The target is a response regulator receiver protein from Geodermatophilaceae, possibly one domain of a longer chain. The site spans helix surfaces, neighboring loops and a little strand, and the binder is a 115-residue nanobody.

Target sequence: MITVLVADDHAFVRDSLVELFTASGDLTVVAECEDGGQVLDAARRTRPDVVLLDLAMPRVTGLQAARELLADRPESRVVVLTGSLTPALVREAREIGVVGYLLKGEDPGALPGHVRTVAAGGTAWSDAAASATAGDGRRGS

Starting nanobody: QLQLVESGGGLVQAGGSMRLSCAASRNISWYVVGWHRQAPGKQRELVAKILLVATDYADSVKGRFTISRDNTKNTVYLQMNSLKVEDTAVYYCAAFDFESLEYYWGQGTQVTVSS

A model of the two together, with the target as the first chain:
């Protein structure tokens, strides 16, 4: 069983992701957070294999939550799932040590495969996110 | 602009079945898509909604109605079984985008259940 922490401020999105991952048979959501401020404590308690974060949360953003989590638990496998894409956001995610950046506008049926890849030590960058920083010439972290 | 077009409404006898379709002008995989209905003199009410694989239903239709989607056609369906006269209403498709916080509405399709 691959364990997942899901953080998103919309309850129906969290419920929908739980159902999607449960239907896969090998994924289980072990914590749900409605704001980035809950992520560190939930990750300490549940030790998830993958942390899946929305960016636009009301009190603590997903990138700030990722920064705080990775400062405390550098082994964490953090993936962003968001509707927002800019080169600056993707660059910041890479610098923080996020290992994936996925878009809500893309096929949700691909999400379980991305989570499996990340849990196995790989990365999960949408083509759009990878392209957004391609012009920098240097890879992010 | 996202456009939604409902179809499939009409006249049906009580106990019968009908399927409504809501065709979207673009990909709606990450929208909450719902069917709402409004009977004469009543407030519009949510009947069913879907996001990804998760569904939710009004108590009055549980076990009789099924919402589903075909993402290859950008279409959401409402299968209505065991129809009752009280299901008579104009049925509207609506889509809500979490990122923009915008609602989009279709023009509605009439469903009439005769005894």
């Amino acid at each position: 069983m691959i364990t997942v922490l899901v953080a998103d401020d919309h309850a129906f999105v969290r419920d929908s992701l739980v159902e999607l991952f449960t239907a896969s048979g090998d994924l289980t959501v072990v914590a749900e957070c409605e704001d980035g401020g809950q992520v560190l404590d939930a990750a300490r308690r549940t030790r998830p294999d993958v942390v899946l974060l929305d960016l636009a949360m009301p009190r603590v953003t997903g990138l700030q939550a990722a920064r705080e989590l990775l400062a405390d638990r550098p082994e964490s496998r953090v993936v962003v799932l968001t509707g927002s894409l800019t080169p600056a956001l993707v660059r910041e995610a890479r610098e923080i040590g996020v290992v994936g950046y996925l878009l809500k506008g893309e096929d949700p049926g691909a999400l379980p495969g991305h989570v499996r890849t990340v849990a196995a030590g790989g990365t999960a960058w949408s083509d759009a996110a990878a392209s957004a920083t391609a012009g920098d010439g240097r890879r992010g972290s | 602009q996202l456009q939604l077009v409902e179809s499939g409404g009409g006249l049906v006898q009580a106990g019968g079945s009908m399927r409504l379709s809501c065709a979207a002008s673009r990909n709606i995989s990450w929208y909450v898509v719902g069917w709402h209905r409004q009977a004469p003199g009543k407030q519009r009410e949510l009947v069913a909604k879907i996001l990804l694989v998760a569904t939710d239903y009004a108590d009055s239709v549980k076990g009789r109605f099924t919402i589903s989607r075909d993402n290859t056609k950008n279409t959401v369906y409402l299968q209505m079984n065991s129809l009752k006269v009280e299901d008579t209403a104009v049925y509207y498709c609506a889509a809500f985008d979490f990122e923009s916080l915008e609602y989009y509405w279709g023009q509605g399709t009439q469903v009439t259940v005769s005894s």

Numbering runs sequentially along each chain, not by an antibody scheme. Every structure and binding effect described here is a computational prediction, not a measurement.

At the start, the nanobody's CDR1 sets W30 against the target's K104 to L111 stretch. CDR2 lies along the target helix carrying F12, S16 and E19. In CDR3, F98 meets target H10 and V13, while E99 forms a salt bridge with target K104, close to the like-charged target D54.

## Round 1: L52H

In CDR2, L52 rests against target S16 and P108. Checked in silico, L52H looks like a downgrade from the starting design.

Histidine keeps both contacts, but the hydrogen bond from the binder's L51 backbone to target S16 disappears. A polar ring may be a poorer partner than leucine for the nonpolar proline.

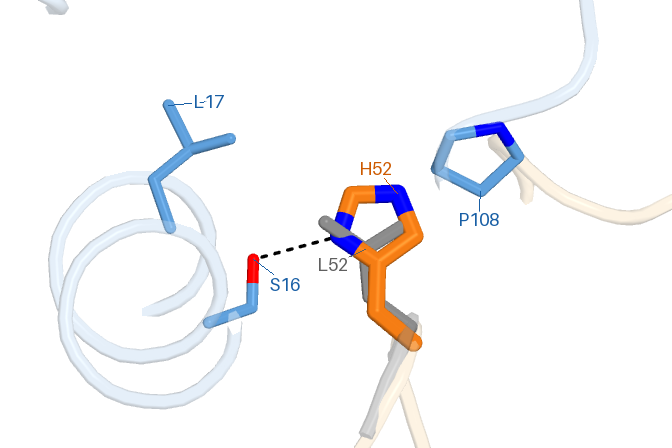
L52H beside target S16, L17 and P108, with the old side chain gray, the new one orange and target residues blue. Here and below, any dashes link polar atoms that lie close in one sampled model; some don't hold up in repeat predictions, and the text doesn't count them.

## Round 2: S29I+W30S+I50T

In CDR1, S29 touches target P108, while W30 contacts target L81, K104, G105, P108 and L111 and hydrogen-bonds to the backbone of K104 and E106. I50 in CDR2 only grazes target F12. With these mutations in place, the binder is predicted to bind far more loosely.

No reliable bound structure emerges. Losing the broad tryptophan ring is the likeliest cause, though the three changes are not separated.

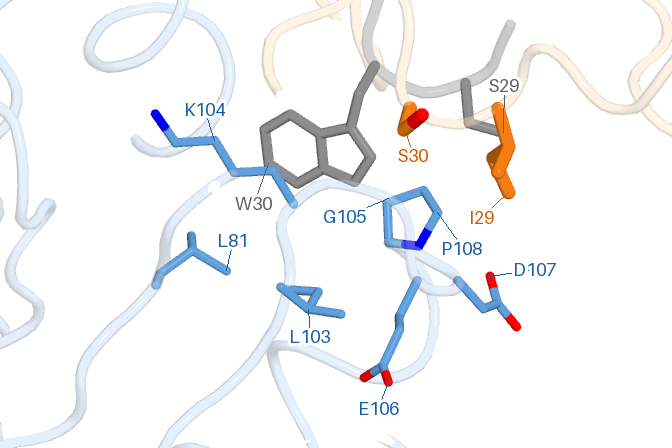
W30S and S29I with target L81 and the L103 to P108 stretch.

## Round 3: K49V+V53Y

Both positions are in CDR2, where K49 lies against target F12, and V53 against target E19 and L20. Put simply, K49V+V53Y is expected to make the binder stick much less tightly.

Its placement becomes uncertain. Valine may lack the lysine's reach, or tyrosine may crowd the helix.

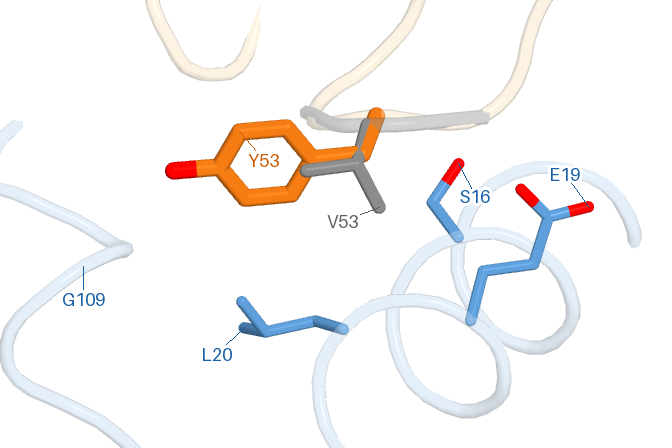
V53Y with target S16, E19, L20 and G109.

## Round 4: K49W

This time the lysine touching target F12 changes alone. Compared with the best design so far, still the starting one, K49W produces looser predicted binding.

The model gives no trustworthy contacts. An aromatic partner for phenylalanine is chemically plausible, but this spot may suit a slender, flexible chain better.

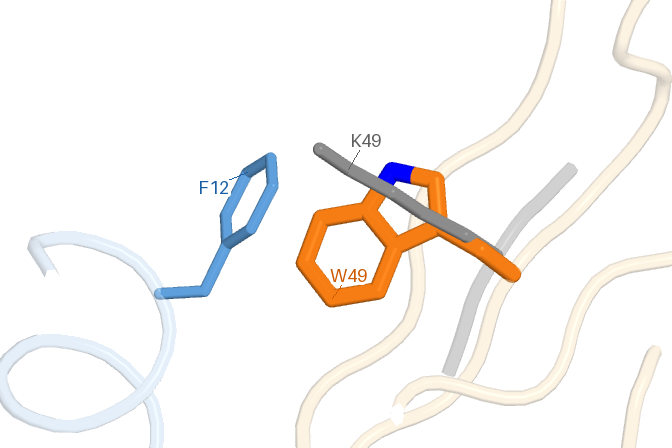
K49W next to target F12.

## Round 5: K49Y+L51D

K49 meets target F12, and nearby L51 covers target F12, V13 and S16, its backbone hydrogen-bonding to that serine. As for the predicted effect, this pair hurts binding badly.

The complex has no dependable geometry. Aspartate would put a charge against a nonpolar patch, which is probably costly, and a ring at binder position 49 may add to the cost.

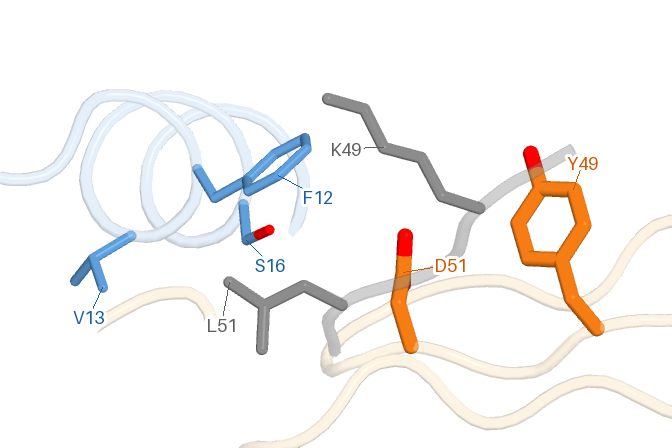
L51D and K49Y with target F12, V13 and S16.

## Round 6: S29K+A54D+F98Y

Each CDR takes one mutation. S29 touches target P108, A54 touches target F12 and S16, and F98 touches target H10 and V13. In silico, the combination looks like a major downgrade.

No bound arrangement is convincing. The binder's new aspartate might be repelled by target D15 and E19, but this round cannot assign blame.

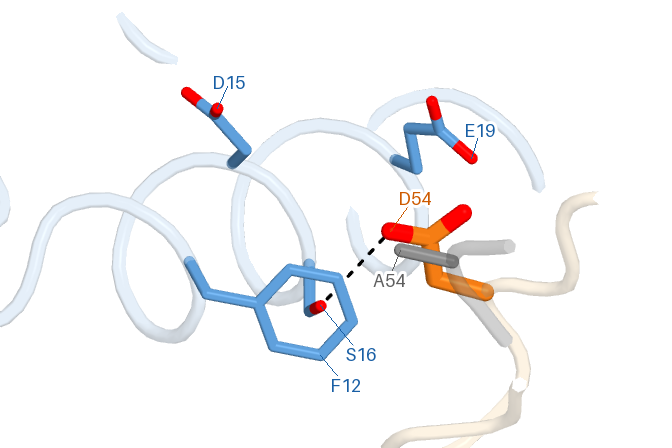
The binder's A54D among target F12, D15, S16 and E19.

## Round 7: I50V+A54G

These mutations shorten two CDR2 side chains: I50, which brushes target F12, and A54, which sits on target F12 and S16. Once both are made, the modelled binder holds the target much more loosely.

Where it docks is unclear. Glycine removes a contacting methyl group and frees the backbone, so the loop may lose both packing and shape.

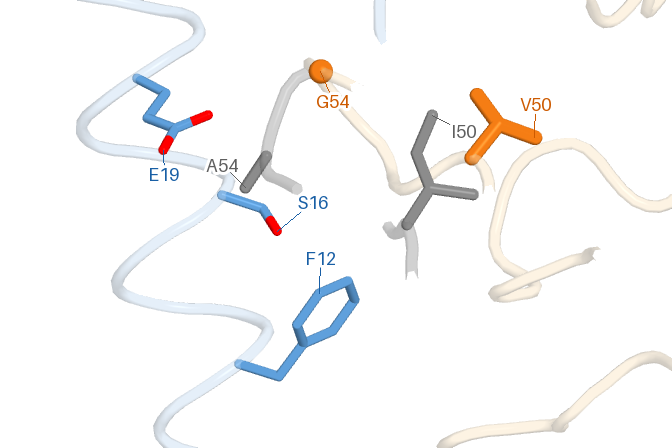
A54G and I50V with target F12, S16 and E19.

## Round 8: L51I+F98D

L51 contacts target F12, V13 and S16, while F98 contacts target H10 and V13. In short, L51I+F98D makes the binder stick far less tightly in the prediction.

The new contacts cannot be read reliably. Aspartate replaces an aromatic surface with a charge, and isoleucine branches closer to the backbone than leucine. Either could spoil packing around target V13.

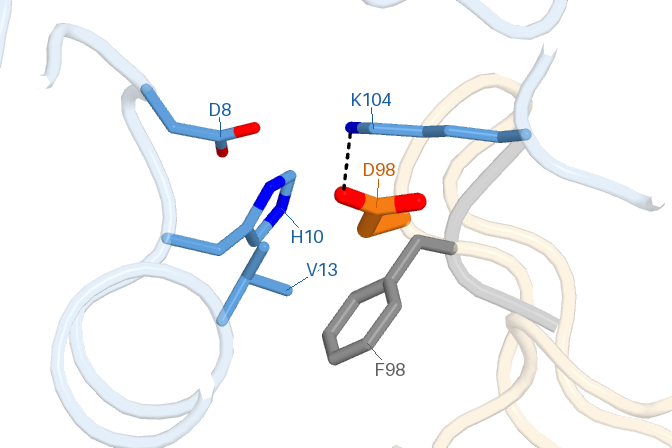
F98D with target D8, H10, V13 and K104.

## Round 9: W30K+A54L

W30 nestles among target L81, K104, G105, P108 and L111, and A54 meets target F12 and S16. Against the best design so far, the pair produces much looser computed binding.

The model settles on no clear complex. Lysine is long but cannot reproduce tryptophan's flat surface, which may mask whatever A54L does.

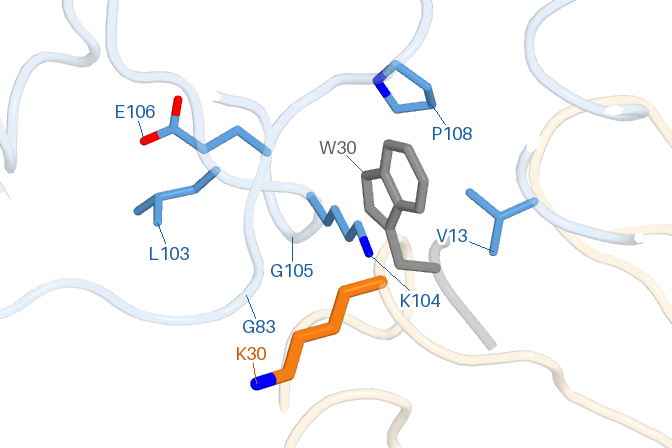
W30K with target V13, G83, L103 to E106, and P108.

## Round 10: S29E+L52Y+V53L

S29 and L52 share target P108, L52 also touches target S16, and V53 lies on target E19 and L20. Taken together, these mutations are predicted to hurt binding severely.

Without a credible bound structure, the cause stays open. Added polarity near the target proline is one possibility. The starting design remains the best so far.

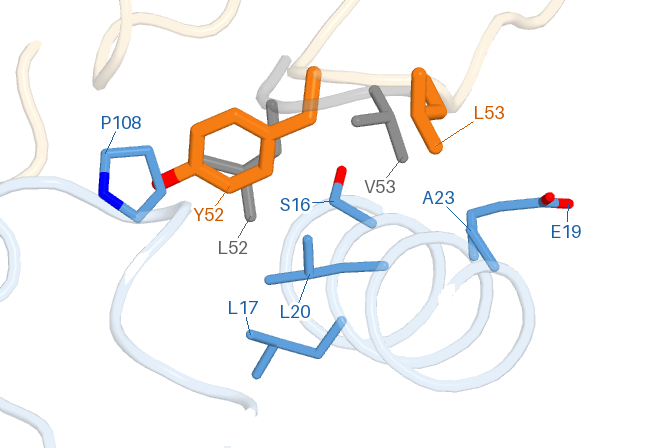
L52Y and V53L with target S16, L17, E19, L20, A23 and P108.

## Round 11: F98Y

This mutation adds a hydroxyl to the CDR3 ring lying against target H10 and V13. Checked computationally, F98Y looks like an upgrade, and it is carried forward.

Tyrosine touches the same residues with no new hydrogen bond to the target, so the contacts do not explain the gain. The loss in round 6 now points toward S29K, A54D or the combination.

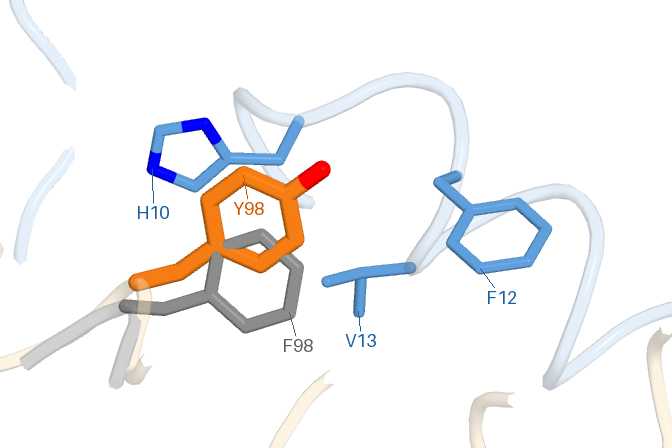
F98Y with target H10, F12 and V13.

## Round 12: W30V+L51I

W30 packs against and hydrogen-bonds to the target's K104 loop, and L51 covers target F12, V13 and S16. With both replaced, the binder is expected to bind far more loosely than the F98Y design.

Its position on the target is unresolved. Valine is probably too small to stand in for tryptophan, although L51I also appears in round 8 and may share the blame.

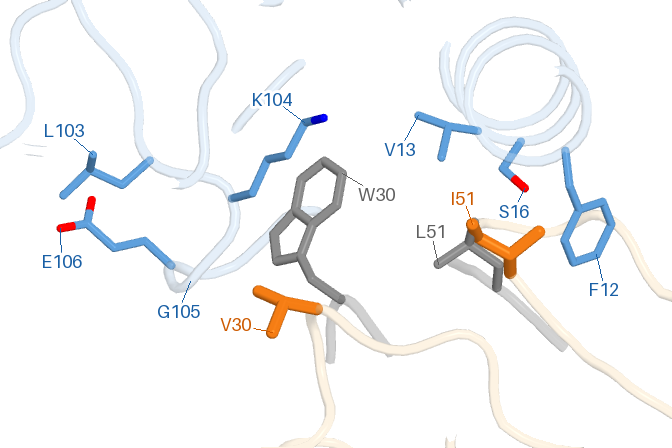
W30V and L51I laid onto the earlier design's pose, with target F12, V13, S16 and L103 to E106.

## Round 13: V32A+A54L

V32 in CDR1 and A54 in CDR2 both touch target F12, and A54 also meets target S16. Put simply, V32A+A54L is predicted to make the binder stick more tightly. Both join F98Y.

A32 retains its contact, while L54 keeps the alanine's partners and extends to target D15 and E19. Wider coverage of the helix plausibly helps, though neither mutation is tested alone. This also makes W30K the stronger suspect in round 9.

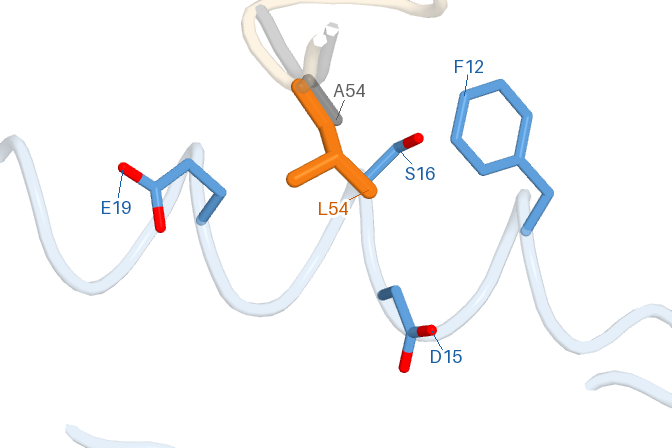
A54L with target F12, D15, S16 and E19.

## Round 14: Y31L+V53I

Y31 in CDR1 has no consistent contact with the target, and V53 rests on target E19 and L20. Relative to the best design so far, the pair produces tighter modelled binding, and both are kept.

L31 likewise has no regular partner, and I53 meets the same residues as valine. Its extra carbon may improve the fit, or L31 may act through loop shape, but the contacts do not settle it.

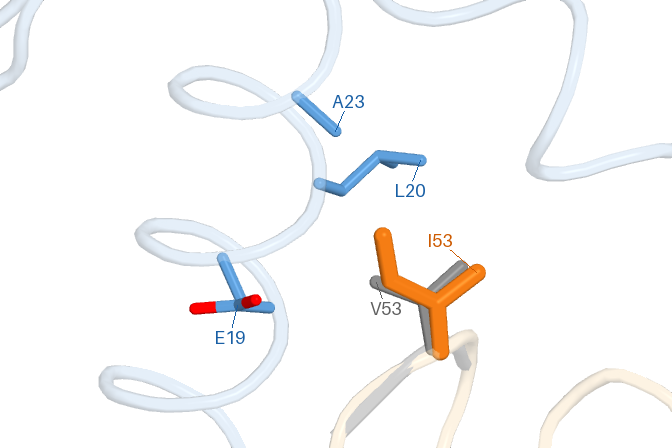
V53I with target E19, L20 and A23.

## Round 15: L52F+L54H+S100E

L52 now touches target S16, L17 and P108, and L54 spans target F12, D15, S16 and E19. S100 in CDR3 makes no lasting target contact. As for this trio, it helps predicted binding, and all three are kept.

F52 additionally reaches target L20, and H54 keeps the leucine's contacts while gaining a hydrogen bond to target E19. E100 finds no stable partner. The added packing and polar pairing may outweigh the loss of the bond between the binder's L51 backbone and target S16, though no single mutation can take credit.

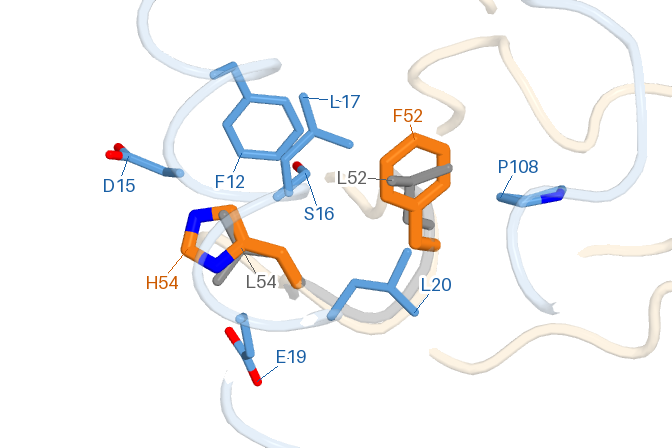
L54H and L52F with target F12, D15, S16, L17, E19, L20 and P108.

## What the predictions favor

The best design overall carries Y31L+V32A+L52F+V53I+A54H+F98Y+S100E. It is predicted to bind far better than the start, and its interface is modelled with confidence.

Final nanobody: QLQLVESGGGLVQAGGSMRLSCAASRNISWLAVGWHRQAPGKQRELVAKILFIHTDYADSVKGRFTISRDNTKNTVYLQMNSLKVEDTAVYYCAAFDYEELEYYWGQGTQVTVSS

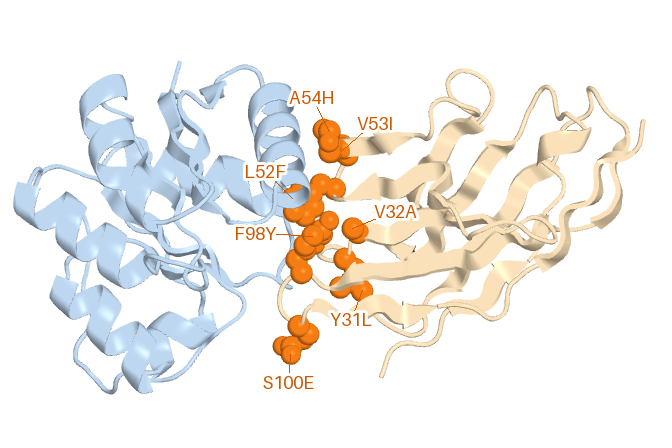
The whole final complex, with the target pale blue, the binder pale orange and side chains that differ from the start as orange spheres.

The predictions favor keeping the binder's W30 against the target's K104 to L111 stretch. Every variant replacing it fares much worse, although each carries other mutations too. Around target F12 and V13, they favor slender K49, nonpolar L51 and aromatic Y98 on the binder, with a small residue accepted at 32. The binder's E99 retains its salt bridge to target K104 but is never varied.

Along the target helix, the favored CDR2 has a nonpolar ring at 52, isoleucine at 53, and a side chain at 54 that reaches target E19, such as a hydrogen-bonding histidine.

The predictions argue against tryptophan at binder position 49 and histidine at 52, each tested alone. Less certainly, since the evidence comes from combinations, they discourage aspartate at 51, 54 or 98 and glycine at 54.